The target is excisionase from Pseudoalteromonas, possibly a single domain of it: MTNASPSVFLEWIPQAVYIQNYLEKKETIDERIKKHHWIKGIHYNVPKGSKTRWINIMEVNKWAAGQVIQAYQVAS

The starting binder is an antibody Fv with heavy and light variable domains: VH: QVQLQESGAGLVKPSETLSLTCGVAGGSIDDAFYSWIRQPPGKGLEWIGEIDDDGTTNYNPSLKSRVTISVDTSKSQFSLKLSSVTAADTAVYYCARELEVDDQWGYLEYWGQGTLVTVSS VL: DIQMTQSPSILSASVGDRVTITCRASQSILGYLAWYQQKPGKAPTLVIYDAKKLQSGVPSRFSGTESGTEFTLTISSLQPDDFATYYCQQGLDGTLTFGQGTKLEIK

Modelled complex:
Amino acid sequence: MTNASPSVFLEWIPQAVYIQNYLEKKETIDERIKKHHWIKGIHYNVPKGSKTRWINIMEVNKWAAGQVIQAYQVAS
Amino acid sequence: QVQLQESGAGLVKPSETLSLTCGVAGGSIDDAFYSWIRQPPGKGLEWIGEIDDDGTTNYNPSLKSRVTISVDTSKSQFSLKLSSVTAADTAVYYCARELEVDDQWGYLEYWGQGTLVTVSS
Amino acid sequence: DIQMTQSPSILSASVGDRVTITCRASQSILGYLAWYQQKPGKAPTLVIYDAKKLQSGVPSRFSGTESGTEFTLTISSLQPDDFATYYCQQGLDGTLTFGQGTKLEIK
């Protein structure tokens, strides 16, 4: 059980904030992007003028939940 | 390959404005961040600030009130103005192009050769 | 404001020595750290980025480590070309901050 949710729920957060708050690793994010599991403009973006990625928390949550929905559909 | 060259007056009087230009050759100025860095003689490196090709700037907080960085993409140049200079602003001034790694910026890959600016009456 | 502190300020060593230079960040920087080499009268050159990654063209005797807020640059067998001043630099928060430098001198 994790209690490590941010107290302010932002739609887009800088990559460093995501790594720190969700106990993720930079290398894992890099690999997801290389393998096209996370898509630019959907799960993350690099806005003009930004020096880093911004992570779309809503789309990441949908990405994390998608296998559960697909497993139900296949089992039917 | 990308080459950077600083130019401008090497002598500036106290209270006046230091003004430098960095020319970018051997590649496009577009889609990158560029920095100004200075080094007083015998001292360490100090980052002044940066600009991208759209004119987005970030400045060293300790210098922010006196610094203006601008870009002219049609000339492949970016510029530094540092106002109200004193002898403490005497330094070698470098321009640099930042390295992009996995959508992250903030490392200085290509440097100009540097130009000494002396603040003296 | 993130501060970077290097040690030692001056390091004397001989060709063939293994040398280690340390840089400590005042807070977590998530590995967003670079090392630069500067020879007298020349611009700095990038040696290490992302704490441990070797820049293209840099000899493999150079390596970097990260442990918490402590970072090291190691030269496994010092060559004459390696006598220079070394700077660390953090790039986490949109402000670039250098350490004060370590001068590596011939003993």

The site combines helical target residues, including Q15, K26, E27 and D30, with a loop region running from K40 to R53. The target loop is rich in positive charge, and the starting heavy chain meets it with acidic side chains: heavy D31, D53 and D54 pair with target K48, heavy E50 and E98 with target K51, and heavy D103 with target R53. The light chain lies against the helical part.

Numbering is sequential along each chain and follows no antibody convention. All structures and binding outcomes here are computed, and none is measured. Each mutant is built on and compared with the reference, the best design up to that point.

The heavy D103N mutant is predicted to be a worse binder than the reference, here the starting design. In CDR-H3, heavy D103 rests against target V46 and R53 and forms a salt bridge with the arginine. Asparagine keeps nearly the same shape without the charge, which suggests that the charge matters. The mutant cannot be placed reliably on the target, so its contacts are unknown.

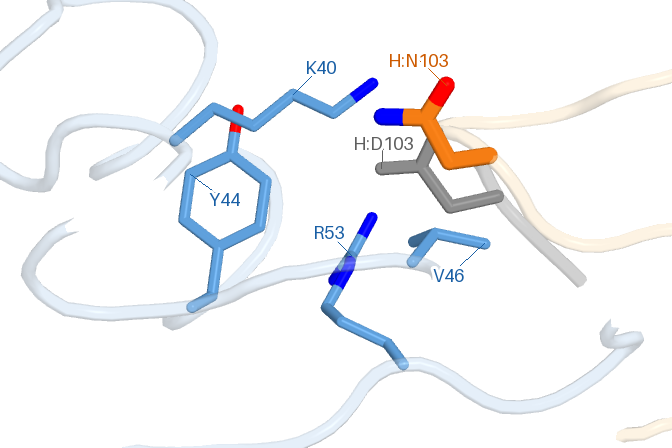
Heavy D103N is shown with target K40, Y44, V46 and R53, with the old side chain in gray, the new one in orange and the target residues in blue. These views use one predicted model apiece and draw its polar contacts as dashes; the description keeps to bonds found in a majority of the models.

For the heavy D103K mutant, the predicted strength of binding shrinks. The edit puts a positive side chain where aspartate pairs with target R53, so attraction plausibly turns into repulsion. This remains an inference, since the modelled complex is again too uncertain to read. Heavy D103 stays.

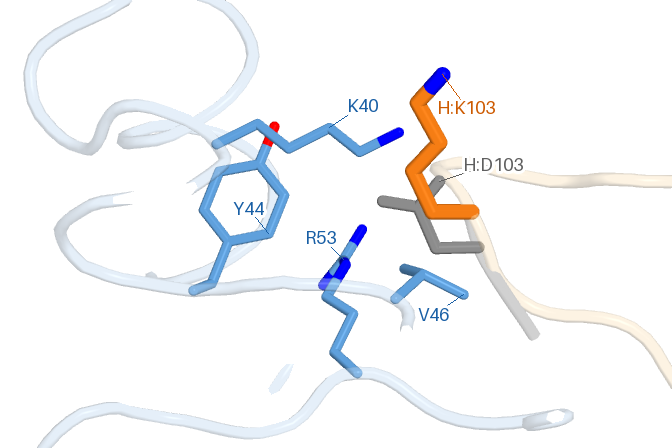
Heavy D103K is shown with target K40, Y44, V46 and R53.

The binder with heavy D102L is a stronger predicted hit than the reference. The original CDR-H3 aspartate lies against target D30, bringing two negative charges together. Leucine keeps that packing and the hydrogen bond from its own backbone to target R53, so the gain probably comes from relieving repulsion while still filling the space. Elsewhere, an unfavorable approach between light K53 and target K26 disappears. This mutant becomes the reference.

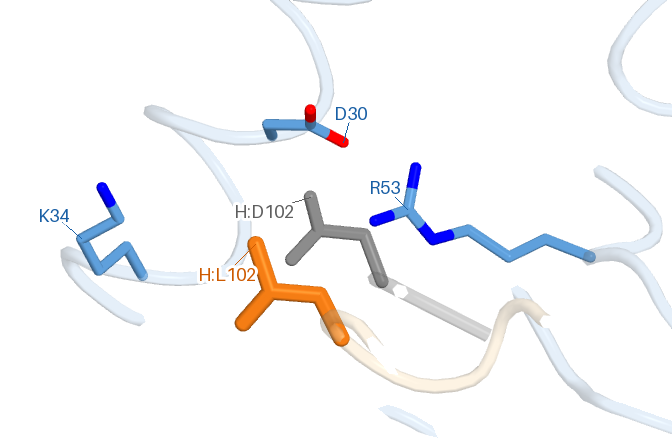
Heavy D102L is shown with target D30, K34 and R53.

The mutant combining heavy E98R and light K52T is predicted to bind far less tightly than the reference. Before the edits, heavy E98 in CDR-H3 forms a salt bridge with target K51, and light K52 in CDR-L2 forms one with target E27. One edit reverses a charge and the other removes one, so both pairings are presumably lost. No dependable structure emerges, the loss cannot be assigned to either edit alone, and neither is kept.

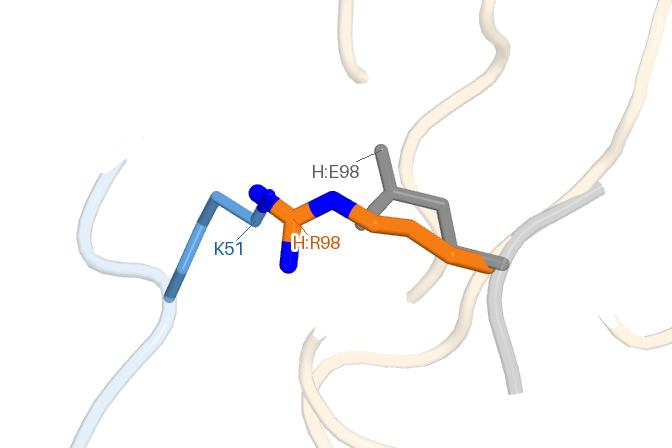
Heavy E98R is shown with target K51, with the mutant laid onto the pose of the earlier design.

The light K52H mutant is predicted to be about as good a binder as the reference. The lysine's salt bridge with target E27 gives way to a histidine that only grazes that residue. The bridge therefore seems to contribute little, as is common for charge pairs exposed to water. This also hints that heavy E98R is the more damaging edit in the preceding pair, although histidine is no direct test of threonine. The reference is unchanged.

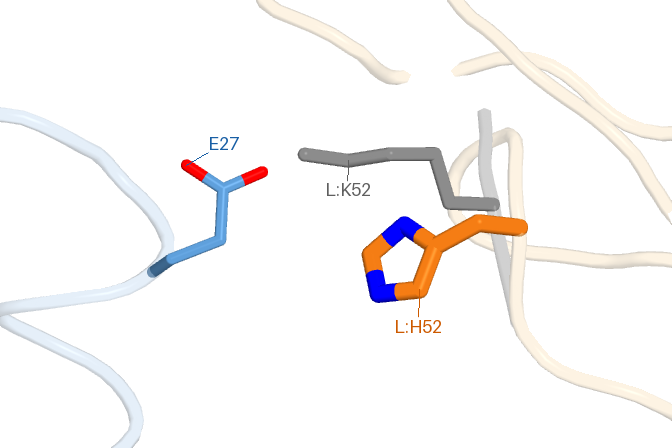
Light K52H is shown with target E27.

For the heavy G106W mutant, the computed strength of binding persists at about the same level. The CDR-H3 glycine hardly reaches target K51, whereas tryptophan settles against target T52. Heavy L102 gains contact with target K34, heavy W105 gains a backbone hydrogen bond to target K51, and light D50 packs against target K26. However, light K53 loses the salt bridge it makes with target D30 in the reference. These changes may offset one another, and the edit is not carried forward.

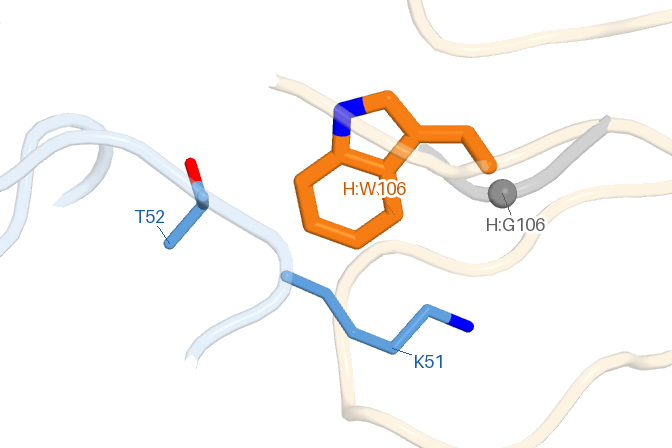
Heavy G106W is shown with target K51 and T52.

The binder with heavy D103A and light D50S is a far weaker predicted hit than the reference. In the current reference, heavy D103 lies against target K40, Y44 and V46, with a salt bridge to K40 and a hydrogen bond to Y44. Light D50, in CDR-L2, pairs with target K26 while sitting near the like charge of target D30. Removing both carboxylates probably costs attraction to both lysines, but the mutant has no trustworthy placement and the two effects cannot be separated. Both aspartates are retained.

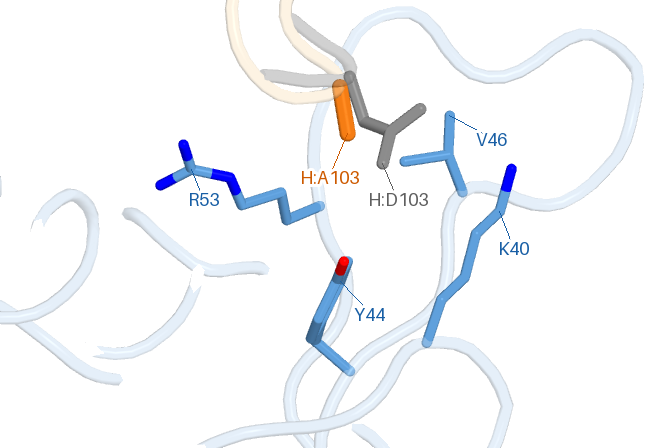
Heavy D103A is shown with target K40, Y44, V46 and R53.

The complex between the target and the heavy F33Y mutant is modelled as about as tight as the reference complex. In CDR-H1, phenylalanine lies against target S50 and K51, while tyrosine keeps only the K51 contact and its hydroxyl finds no hydrogen-bond partner on the target. Heavy T56 loses contact with target G49, and the main-chain hydrogen bond between heavy W105 and target K51 also goes. The contacts do not explain why these losses cost so little. The edit is not adopted.

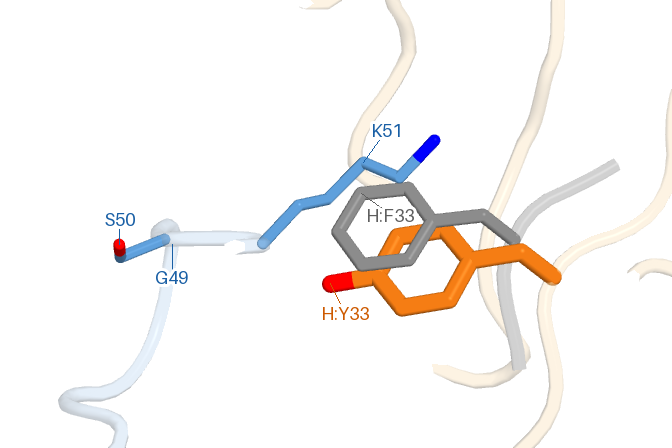
Heavy F33Y is shown with target G49, S50 and K51.

The mutant carrying heavy F33W and heavy Q104E is predicted to be a better binder than the reference. Tryptophan at heavy 33 stays on target K51 and trades contact with target S50 for G49. In CDR-H3, heavy Q104 already hydrogen bonds to target Q15 and rests against target R53. Glutamate preserves both interactions, adds salt bridges to target K26 and R53, and gains packing and a hydrogen bond with target T52.

An acid between two basic residues plausibly outweighs its nearness to target D30, as well as the lost contacts of heavy D103 with target V46 and light L30 with target Q20. Neither edit is tested alone, however, so the credit belongs to the pair. Both enter the reference.

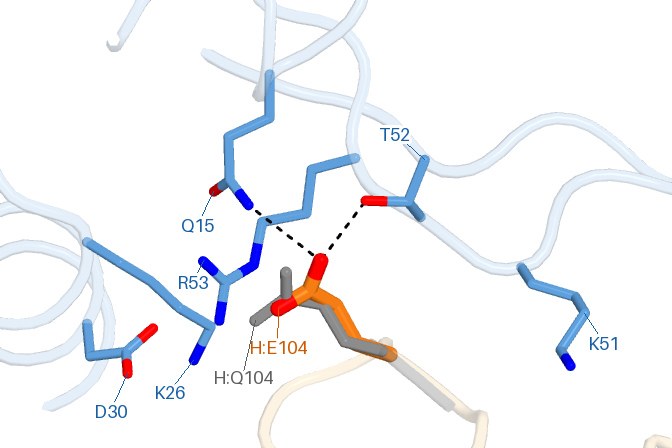
Heavy Q104E is shown with target Q15, K26, D30, K51, T52 and R53.

For the light Y32N mutant, the predicted strength of binding shrinks sharply. The CDR-L1 tyrosine hydrogen bonds to target Q15 and lies along target K26, whereas the shorter asparagine makes no consistent contact with the target. Heavy E104 also loses its hydrogen bond to target T52. The tyrosine thus appears both to reach the helices and to help position heavy E104, which shares its target partners. It is retained.

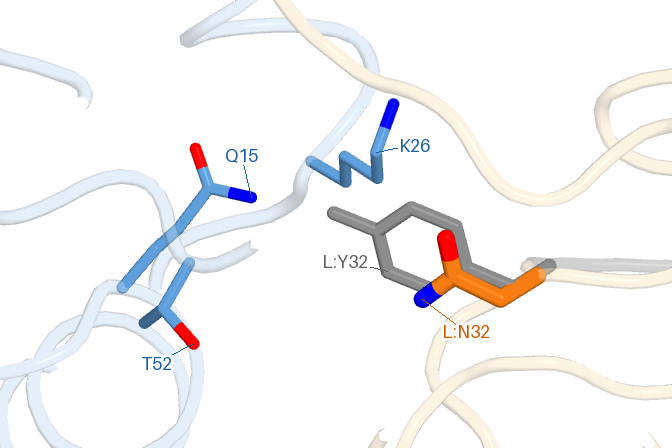
Light Y32N is shown with target Q15, K26 and T52.

The binder with heavy D52Q is a stronger computed hit than the reference. Aspartate at this CDR-H2 position only brushes target G49. Glutamine, longer by one carbon and able to donate a hydrogen bond, bonds to the backbone of G49 and rests against target K48. The neighboring heavy D53 also regains a salt bridge with target K48. Reach and hydrogen bonding seem more useful here than another negative charge in an already acidic loop. The edit joins the reference.

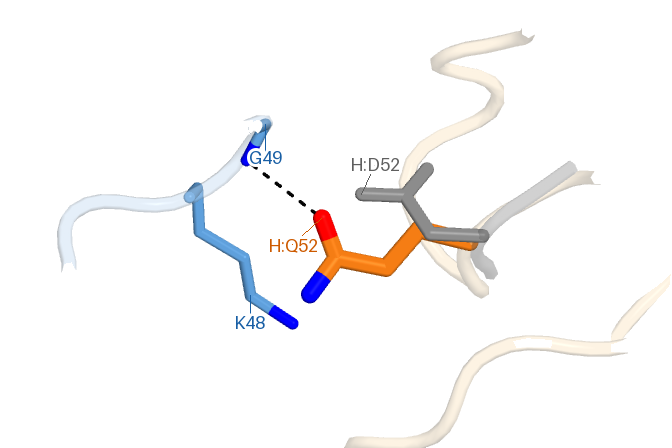
Heavy D52Q is shown with target K48 and G49.

The mutant with light Y32R and light D50W is expected to bind far less tightly than the reference. Arginine gives up the tyrosine's hydrogen bond to target Q15 and its packing against target K26, making only glancing contact with target K26 and K51, both positive like itself. Tryptophan lies against target D30 and removes the repulsion there, but forfeits the salt bridge to target K26. Stripping that lysine of its light-chain partners is a likely cause, though each edit's share is unknown. Both are discarded.

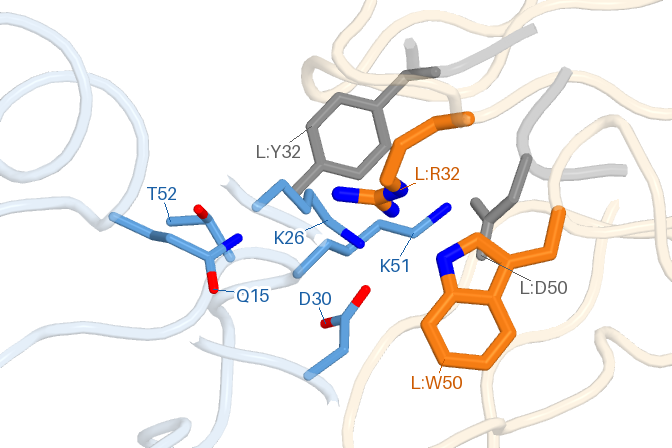
Light Y32R and light D50W are shown with target Q15, K26, D30, K51 and T52.

The heavy W105A mutant is predicted to be a worse binder than the reference. The CDR-H3 tryptophan packs against target K51, and their backbones share a hydrogen bond. Alanine still touches the lysine, but that bond is lost, as is the one from heavy E104 to target T52. A new contact between heavy W33 and target S50 does not compensate. Since alanine has the same backbone groups, the large ring probably helps hold the loop in position. Heavy W105 stays.

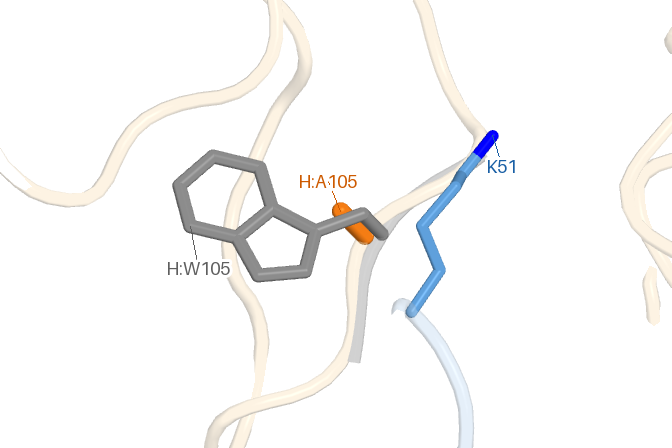
Heavy W105A is shown with target K51.

For the heavy E104Y mutant, the modelled strength of binding falls. Tyrosine lies against target K26 and R53 but lacks the glutamate's salt bridges to them and its hydrogen bonds to target Q15 and T52. The repulsion from target D30 is gone, and heavy D103 and W105 both gain contact with target V46, yet this is not enough. The position appears to favor charge and hydrogen bonding over bulk, and glutamate is kept.

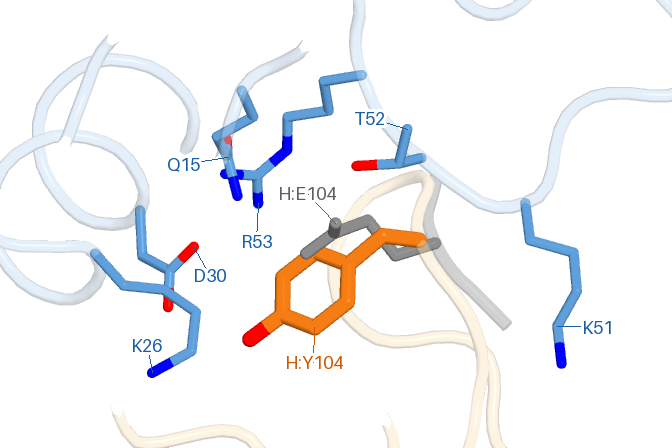
Heavy E104Y is shown with target Q15, K26, D30, K51, T52 and R53.

The binder with heavy Q52D and heavy L102Q is a far weaker predicted hit than the reference. Restoring aspartate at heavy 52 removes the packing against target K48 and the hydrogen bond to target G49. Glutamine at heavy 102 keeps the backbone bond to target R53 but replaces packing against target D30 with a hydrogen bond to that residue's backbone. Heavy D103 also regains contact with target V46. The reversion undoes an earlier gain and likely explains some of the loss, while the effect of heavy L102Q is not isolated. Neither edit is kept.

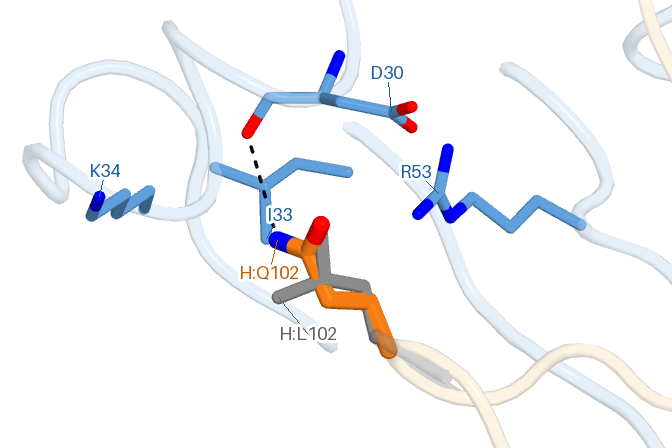
Heavy L102Q is shown with target D30, I33, K34 and R53.

The complex between the target and the heavy D103V mutant is computed to be far less tight than the reference complex. Valine makes nonpolar contact with target Y44 and V46, but loses the aspartate's packing and salt bridge with target K40 and its hydrogen bond to Y44. Together with the asparagine, lysine and alanine mutants, this points to a need for the carboxylate itself. The reference stands.

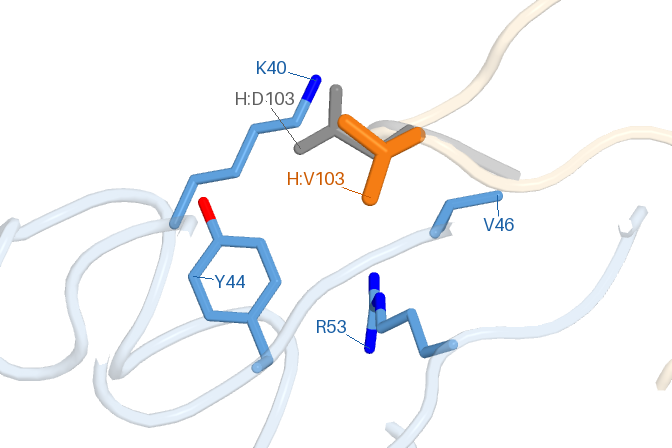
Heavy D103V is shown with target K40, Y44, V46 and R53.

The heavy L102Y mutant is predicted to be a worse binder than the reference. Tyrosine keeps the leucine's contact with target D30 and its backbone bond to target R53, and extends onto target I33 and K34. An unfavorable approach between light E66, in the framework, and target E27 also disappears. These contacts do not account for the loss, although the rigid ring may fit less comfortably against the helix. Leucine is retained.

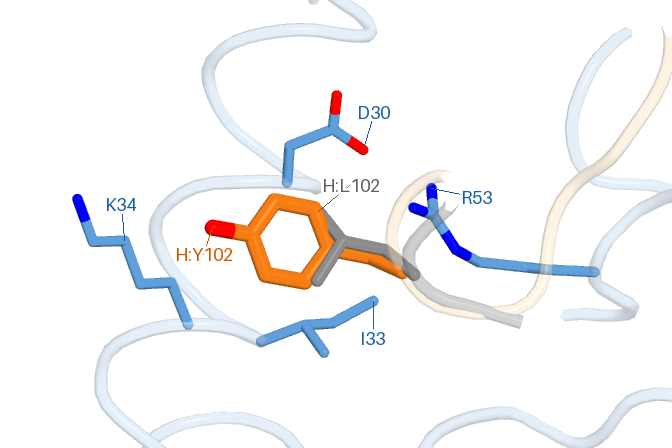
Heavy L102Y is shown with target D30, I33, K34 and R53.

The best design overall carries heavy F33W, D52Q, D102L and Q104E, with the light chain unchanged. It is predicted to bind far better than the starting design, and its interface is modelled with moderate confidence.

Its sequence is: VH: QVQLQESGAGLVKPSETLSLTCGVAGGSIDDAWYSWIRQPPGKGLEWIGEIQDDGTTNYNPSLKSRVTISVDTSKSQFSLKLSSVTAADTAVYYCARELEVLDEWGYLEYWGQGTLVTVSS VL: DIQMTQSPSILSASVGDRVTITCRASQSILGYLAWYQQKPGKAPTLVIYDAKKLQSGVPSRFSGTESGTEFTLTISSLQPDDFATYYCQQGLDGTLTFGQGTKLEIK

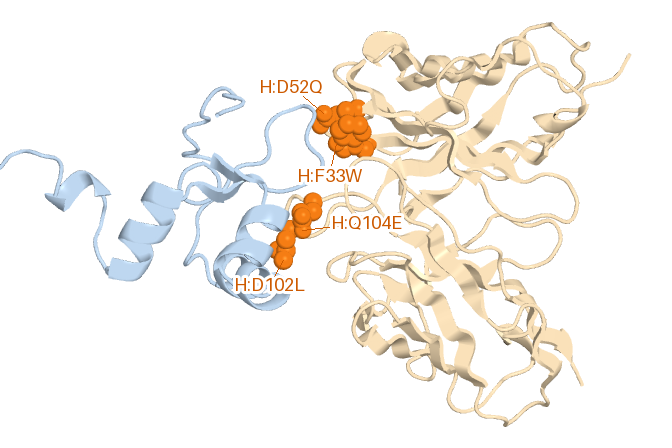
The whole final complex is shown with the target in pale blue, the binder in pale orange and the side chains that differ from the start as orange spheres.

The predictions favor a binder that meets this target's basic residues with well-placed acids. Heavy D103 engages target K40 and Y44, and heavy E104 links target K26 and R53. Heavy E50 and E98 pair with target K51, heavy D31 and D53 with target K48, and light D50 with target K26, although none of these is tested alone. Aromatic side chains are favored at light 32, where tyrosine reaches target Q15 and K26, and at heavy 105, where tryptophan lies on target K51. Heavy 33 accommodates each aromatic tried.

Neutral residues are favored at heavy 102, as leucine against target D30, and at heavy 52, as glutamine reaching the backbone of target G49. The predictions argue against an acid or a tyrosine at heavy 102, against replacing the carboxylates at heavy 103 and 104, and against shrinking light Y32 or heavy W105. Extra packing alone, as with tryptophan at heavy 106, brings no predicted gain.